The target is a WapI family immunity protein from Hymenobacteraceae, possibly a single domain of it.

Target sequence: MKVQNELKNRTIEVIVAESIKEDYPSYRLEVGLDTEIIKGSFRKHIWISLGDLENFISSLNELDKTRKGQAEIQGMSPGEFTLYFRAIDNLGHLAVGINLLEEDRIANDYSYDIKVEFQVDPTILPSVISDLRKIIE

Starting nanobody (VHH), numbered sequentially along the chain: QVQLVESGGGLVQAGGTLKLSCAASGSFFSILLMAWYRQAPGKQRELVASIANDGRIKYADSVKGRFTISKDNAENTLYLRMNSLKPEDTAVYYCKAIVFNPERFLYYWGQGTQVTVSS

A model of the two together, with the target as the first chain:
């Protein structure tokens, strides 16, 4: 899944790197972020469940239909990863956002707390939904 | 570590009812799914029913409509109410838990409880 603004100079990319299909279906994600000031690849242990992915798809369909509210998915580790789409006004404008957090005070010499949001064309929602459904298939 | 302790097995006549319990204890961040499996002599262990942390439930076709899985989240205890028992339900019943420890999936099994259904 790749989400870009109209100028294609801001990008969030999400790739399924690993899948668990049995018992409790879950997906390990790799996240790419490329904006004017922030550029990175986040290959840490971000896991999402099938149930949360289905709920996200349902919320995205409602957002696409109504152009109101927000659709959000969180990673299975609290606070680590959030991806969302939200209505930013009553004129049909939409934003995509991502929150990424790493706290490792013992083993590593780094941490980060990244929050990025940018406007997107709402007509991308059908393709985003289609790409997310393909993860389940 | 997580420990799973099953109880409630025994001998019952066909058409009877039993309620199995599985108590989970120990150190864990979250239990993603708990399940009942069974193994009859000479057969492979098979899923009976499962319940996920989001409330999603799954049953084997052979028990659907007769068995009910439930969970008490406050006590971390899994239940299986078995109605209309048949001799074919005779097996050792095992409790399973899937636990998410940050970044890893861990799988735990109980030691099992015998259910015997006489004709």
């Amino acid at each position: 899944m790749k989400v870009q603004n109209e100028l294609k100079n801001r990008t969030i990319e999400v790739i399924v790197a690993e899948s668990i299909k049995e018992d409790y279906p879950s997906y390990r994600l790799e996240v790419g972020l490329d904006t004017e000031i922030i550029k990175g690849s986040f290959r840490k242990h971000i896991w999402i469940s099938l149930g949360d992915l289905e709920n996200f798809i349902s919320s995205l369909n409602e957002l696409d239909k109504t152009r109101k509210g927000q659709a959000e998915i969180q990673g299975m580790s609290p606070g680590e990863f959030t991806l969302y789409f939200r209505a930013i006004d009553n004129l049909g404008h939409l934003a995509v956002g991502i929150n990424l957090l790493e706290e490792d005070r013992i083993a590593n010499d780094y941490s980060y707390d990244i929050k990025v949001e940018f406007q997107v064309d709402p007509t991308i929602l059908p393709s985003v939904i289609s790409d997310l459904r393909k993860i389940i298939e | 570590q997580v420990q799973l302790v099953e109880s409630g097995g025994g001998l019952v006549q066909a058409g009877g009812t039993l309620k199995l319990s599985c108590a989970a204890s120990g150190s864990f961040f979250s239990i993603l799914l708990m399940a009942w499996y069974r193994q009859a002599p000479g057969k492979q262990r098979e899923l009976v029913a499962s319940i996920a942390n989001d409330g999603r439930i799954k049953y084997a076709d052979s028990v659907k409509g007769r068995f009910t899985i439930s969970k008490d989240n406050a006590e971390n205890t899994l239940y299986l109410r078995m109605n209309s028992l048949k001799p074919e339900d005779t097996a050792v019943y095992y409790c399973k838990a899937i636990v998410f420890n940050p970044e890893r999936f861990l799988y735990y099994w109980g030691q099992g409880t015998q259910v015997t259904v006489s004709s």

All structures and binding effects described here come from prediction, and none has been measured.

The first mutant is p.Phe105Pro, in CDR3 of the nanobody, where the phenylalanine lies against the target's Ile20, Ser26, Trp47 and Met76. Computed binding goes up, and this becomes the template, the design on which further substitutions are made. Proline keeps only the Ile20 and Trp47 contacts, but its neighbors gain new ones. The backbone of Glu103 hydrogen-bonds to target Trp47, while Arg104 rests on that same tryptophan and forms a salt bridge with target Glu18. Proline restricts the backbone, so it probably favors a loop shape that presents these neighbors well.

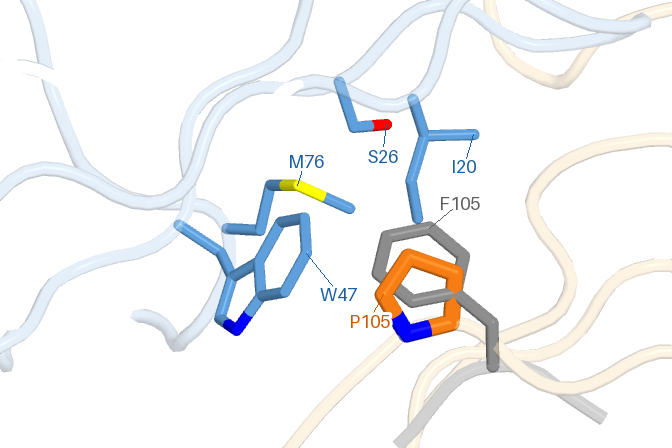
p.Phe105Pro beside target Ile20, Ser26, Trp47 and Met76, with the old side chain in gray, the new one in orange and target residues in blue. Each close-up shows one of several predicted models, with close polar atoms joined by dashes; only those that persist from model to model count as bonds in the text.

Next comes p.Phe29Thr + p.Pro105Asn. In the template, Phe29 of CDR1 touches target Pro78, and Pro105 sits on target Ile20 and Trp47. Computed binding goes down sharply, so the template stays. No reliable complex is predicted, which leaves no new contacts to inspect. Both substitutions put polar side chains in place of nonpolar contacts, and asparagine also frees the backbone, but their effects cannot be separated.

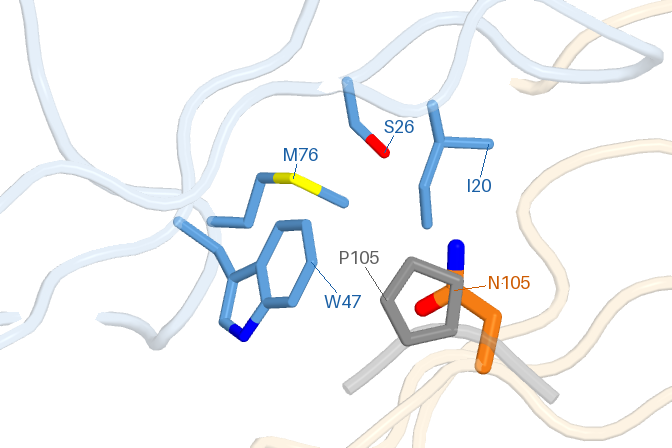
p.Pro105Asn with target Ile20, Ser26, Trp47 and Met76.

p.Leu32Gln changes a CDR1 leucine that nestles against the target's Tyr24 and Met76. The result is a large drop in computed binding, with no dependable placement of the nanobody. Glutamine is not far from leucine in size, so the likely problem is its amide, which is costly to bury against an aromatic ring and a methionine without hydrogen-bond partners.

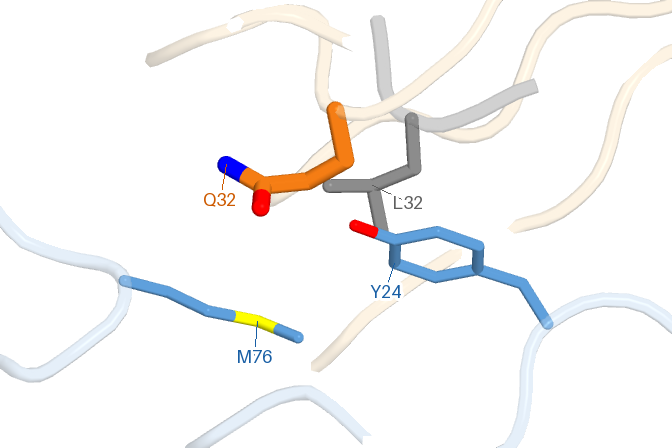
p.Leu32Gln with target Tyr24 and Met76.

In p.Phe100Leu, the residue replaced is a CDR3 phenylalanine in contact with target Trp47, Met76 and Ser77. Computed binding falls steeply, and the model cannot settle on a bound arrangement. Since leucine is also hydrophobic, this patch seems to need more than that, perhaps the reach and flat face of an aromatic ring.

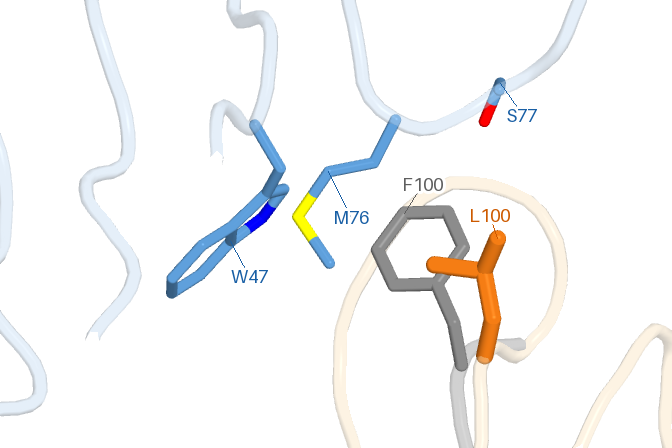
p.Phe100Leu with target Trp47, Met76 and Ser77.

p.Lys96Asn + p.Arg104Gly replaces two positive residues in CDR3. Lys96 pairs with target Asp23, while Arg104 pairs with target Glu18 and leans on Trp47. Here computed binding goes far down, and no trustworthy complex emerges. Losing the partners of those acidic residues is a plausible cause, as is the extra flexibility of glycine, though neither substitution is tested alone.

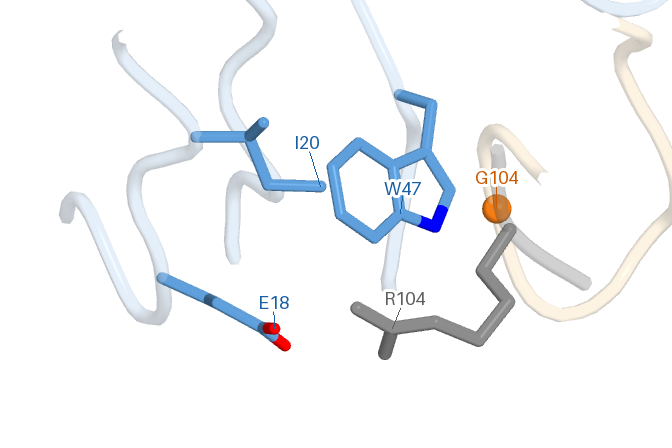
p.Arg104Gly with target Glu18, Ile20 and Trp47.

With the template unchanged, p.Phe100Tyr + p.Arg104Trp alters the ring lying on target Trp47, Met76 and Ser77, along with the arginine that contacts target Glu18 and Trp47. Computed binding goes down heavily, and the docking is uncertain. Tryptophan cannot make the salt bridge, and tyrosine adds a hydroxyl that needs room and a partner. Either could account for the loss.

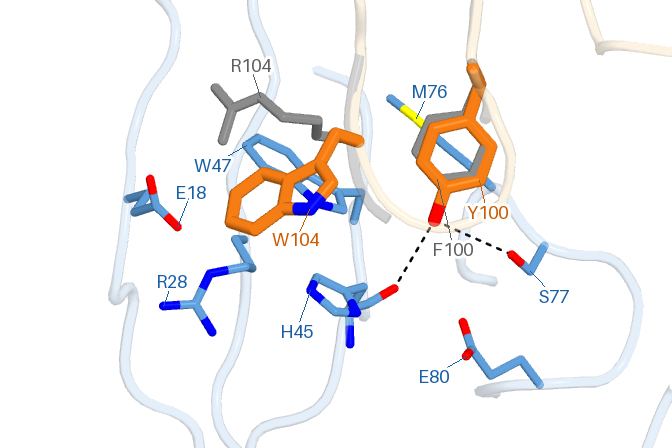
p.Phe100Tyr + p.Arg104Trp among target Glu18, Arg28, His45, Trp47, Met76, Ser77 and Glu80.

The mutant p.Leu32Gly + p.Arg56Tyr involves the leucine on target Tyr24 and Met76 and a CDR2 arginine that, in this template, only grazes target Glu54. It takes computed binding down by a wide margin, without a credible bound structure. Glycine removes the leucine side chain entirely, which makes it the likelier cause given the glutamine result, but a contribution from Tyr56 cannot be excluded.

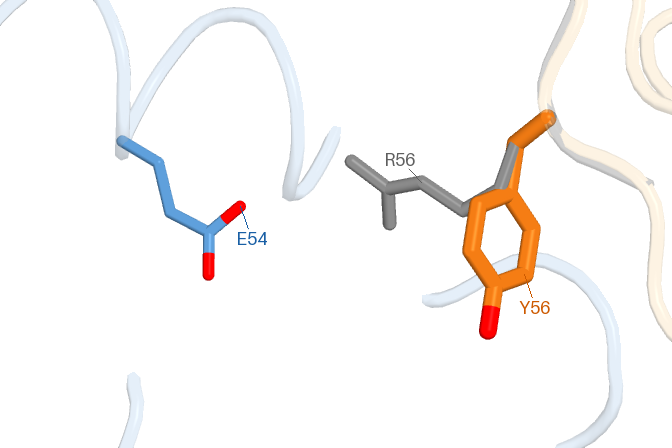
p.Arg56Tyr near target Glu54, with the mutant laid onto the template's pose.

p.Arg56Tyr + p.Pro105Tyr combines the same change near target Glu54 with replacement of the proline on target Ile20 and Trp47. Computed binding is much lower, and the nanobody's position is unresolved. Tyrosine at 105 may undo the loop shape that proline favors. Bulk alone is a poor explanation, because the starting design accommodates phenylalanine there, and the part played by Tyr56 remains unknown.

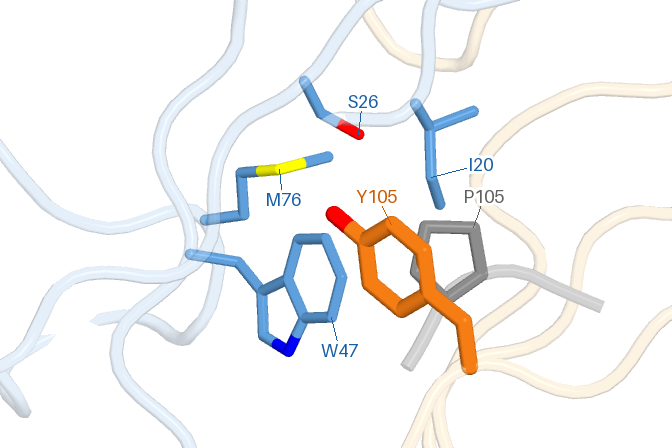
p.Pro105Tyr with target Ile20, Ser26, Trp47 and Met76.

Both substitutions in p.Phe100Trp + p.Tyr107Phe are aromatic swaps in CDR3. Phe100 covers target Trp47, Met76 and Ser77, whereas Tyr107 just brushes target Ile20, Glu22 and Asp23. Computed binding goes up, and the pair is carried forward in a new template.

Trp100 keeps the old contacts and adds a hydrogen bond to target Ser77, and Phe107 settles onto target Ile20. Elsewhere in the nanobody, the Pro102 backbone hydrogen-bonds to Ser77, Leu33 meets target Asp23, and Lys96 gains a salt bridge to target Glu22. Tryptophan offers a broad face plus an NH donor, which seems to suit a nonpolar patch edged by serine, while dropping the hydroxyl at 107 may ease contact with isoleucine. The gain belongs to the pair, since neither is isolated.

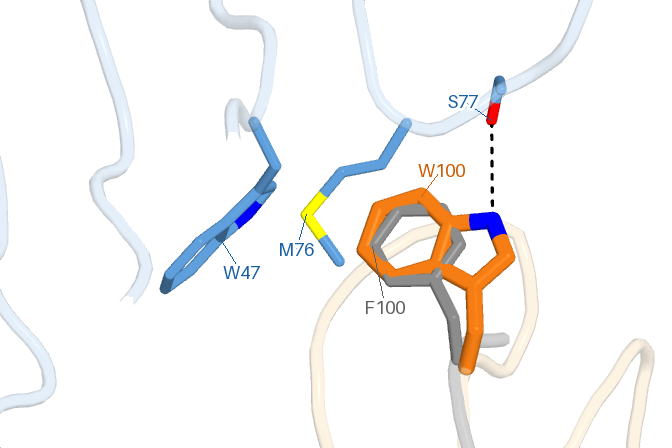
p.Phe100Trp with target Trp47, Met76 and Ser77.

On this template, p.Leu32Phe changes the leucine that meets target Tyr24 and Met76. Computed binding goes down markedly, and the prediction offers no convincing complex. Phenylalanine is nonpolar but larger and more rigid. Taken with the glutamine and glycine mutants, this suggests a snug site that needs both the shape and the hydrophobicity of leucine.

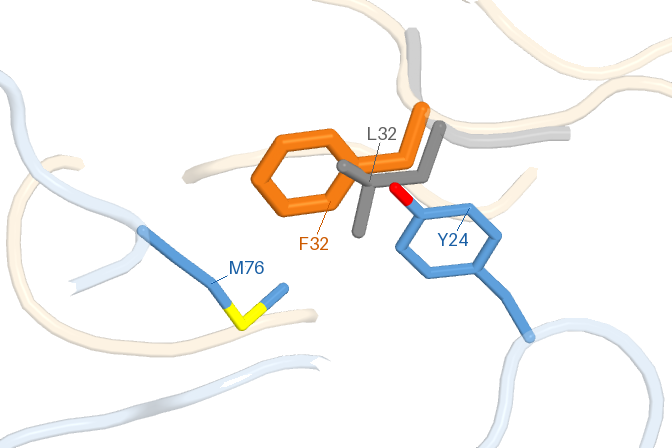
p.Leu32Phe with target Tyr24 and Met76.

p.Arg104Asn + p.Phe107Asp replaces the arginine on target Glu18 and Trp47 and the phenylalanine on target Ile20. A large fall in computed binding follows. Asn104 hydrogen-bonds to target Trp47 and the nanobody's Glu103 picks up contact with target His45, but the salt bridge is gone and Asp107 makes no lasting contact. The mutant also shifts the loop's charge toward negative, probably a poor match for the target's Glu18, Glu22 and Asp23. How the loss divides between the two substitutions is unclear.

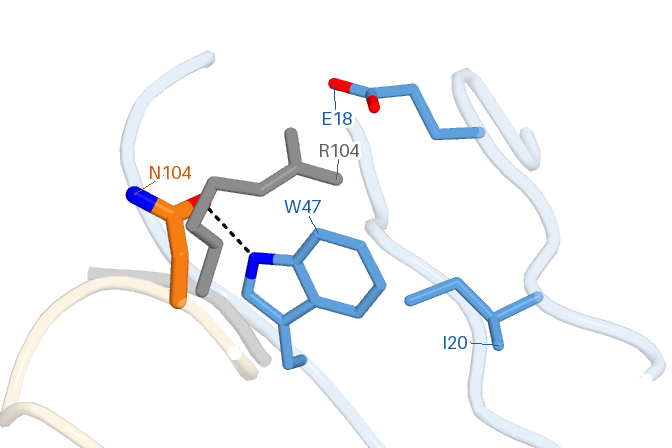
p.Arg104Asn with target Glu18, Ile20 and Trp47.

p.Pro105Val is a single substitution of the proline resting on target Ile20 and Trp47. Computed binding drops a long way, with no well-defined binding mode. Valine is nonpolar and about the size of proline, so this supports the idea that the backbone constraint matters. Phenylalanine's broader contacts may have partly made up for lacking that constraint in the starting design.

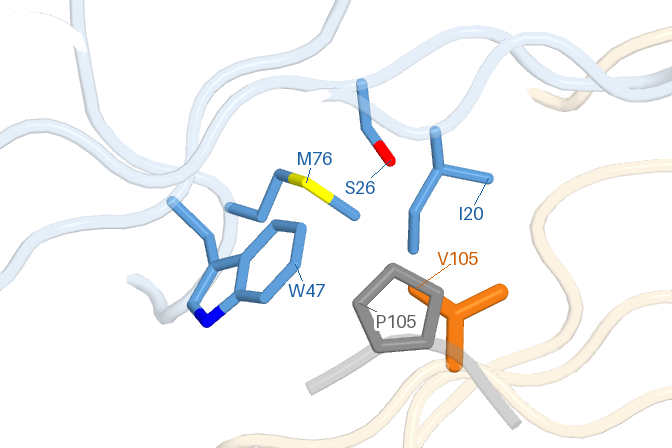
p.Pro105Val with target Ile20, Ser26, Trp47 and Met76.

In p.Leu32Phe + p.Trp100Tyr, both original residues touch target Met76. Leu32 also contacts target Tyr24, and Trp100 lies on target Trp47 and Ser77, hydrogen-bonding to the latter. Computed binding goes down severely, and no reliable structure of the complex results. p.Leu32Phe does that on its own, so this mutant says little about tyrosine at 100.

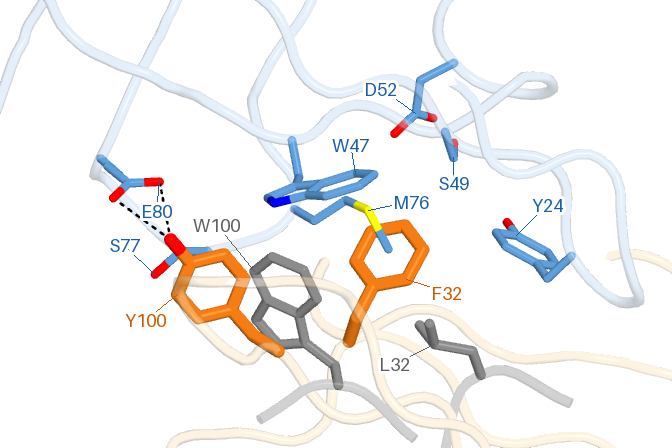
p.Leu32Phe + p.Trp100Tyr among target Tyr24, Trp47, Ser49, Asp52, Met76, Ser77 and Glu80.

p.Phe28Ser + p.Ala52Thr changes a CDR1 residue with no persistent target contact and a CDR2 alanine set against target Tyr24. Computed binding goes down, though less drastically than in the earlier losses, and the template is retained. Ser28 also makes no steady contact. Thr52 hardly reaches Tyr24, and the nanobody's neighboring Asn53 loses both its hydrogen bond and its packing with that ring. The branched threonine probably nudges CDR2 away, although an indirect effect of Ser28 is possible.

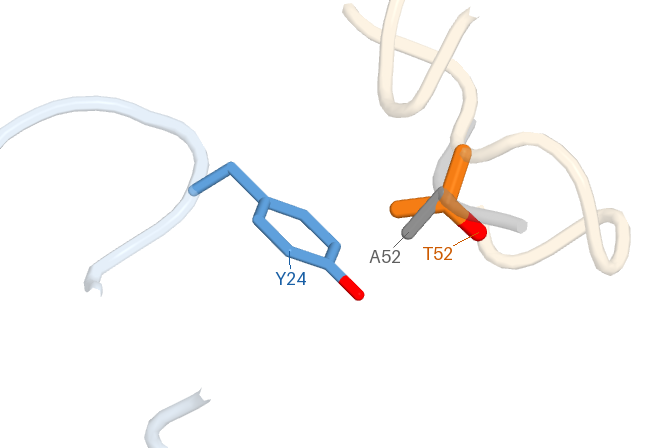
p.Ala52Thr with target Tyr24.

p.Leu33Tyr + p.Ile98Tyr acts on CDR1 and CDR3. Leu33 lies against target Asp23 and Tyr24, and Ile98 only skims target Glu22, Asp23 and Tyr24. Computed binding goes up, and both substitutions are kept.

Tyr33 retains the leucine's contacts and adds a hydrogen bond to target Asp23, while Tyr98 packs against target Tyr24 and hydrogen-bonds to target Ser26. The nanobody's Lys96 and Phe107 also close in on Asp23. In exchange, Trp100 loses its packing on target Ser77 while keeping the hydrogen bond, Pro102 loses its backbone bond to that serine, and Pro105 leaves target Ile20. Tyrosines likely suit this partly polar surface because they can both pack and hydrogen-bond, but the gain cannot be assigned to either one.

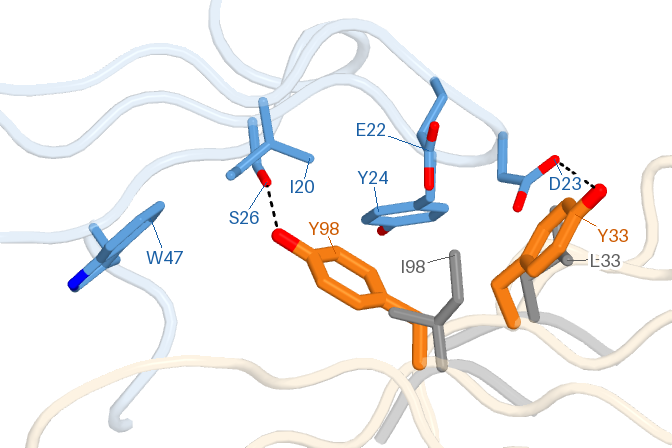
p.Leu33Tyr + p.Ile98Tyr among target Ile20, Glu22, Asp23, Tyr24, Ser26 and Trp47.

The best design overall is therefore p.Leu33Tyr + p.Ile98Tyr + p.Phe100Trp + p.Pro105 in place of Phe105 + p.Tyr107Phe. Its computed binding is far above that of the starting nanobody, and its interface is predicted with confidence.

Final sequence: QVQLVESGGGLVQAGGTLKLSCAASGSFFSILYMAWYRQAPGKQRELVASIANDGRIKYADSVKGRFTISKDNAENTLYLRMNSLKPEDTAVYYCKAYVWNPERPLFYWGQGTQVTVSS

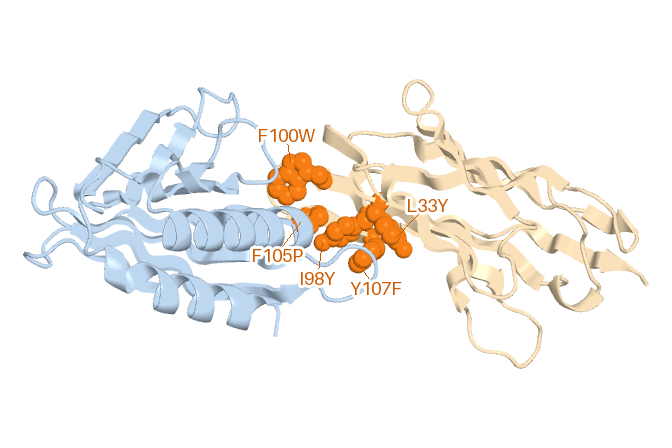
The whole final complex, with the target in pale blue, the nanobody in pale orange and side chains that differ from the start as orange spheres.

Around the target's Glu22, Asp23 and Tyr24 loop, the predictions favor positive charge, hydrogen bonding and close packing. The nanobody's Lys96 pairs with both acids, and Tyr33 and framework Tyr37 hydrogen-bond to Asp23. Target Tyr24 is enclosed by leucine at 32, a small residue at 52, asparagine at 53 and tyrosines at 33 and 98, with Tyr98 also reaching target Ser26.

On the target's Trp47, Met76 and Ser77 patch, they favor a large aromatic at 100, with tryptophan in the best design, and proline at 105, apparently to hold the Glu103 backbone against Trp47. Arginine at 104 supplies a partner for target Glu18, despite lying near the like-charged target Arg28, and phenylalanine at 107 covers target Ile20.

The clearest predicted penalties come from glutamine or phenylalanine at 32, leucine at 100 and valine at 105. Paired substitutions also argue, less directly, against removing the positive charges at 96 and 104, placing an acid at 107 or enlarging residue 52.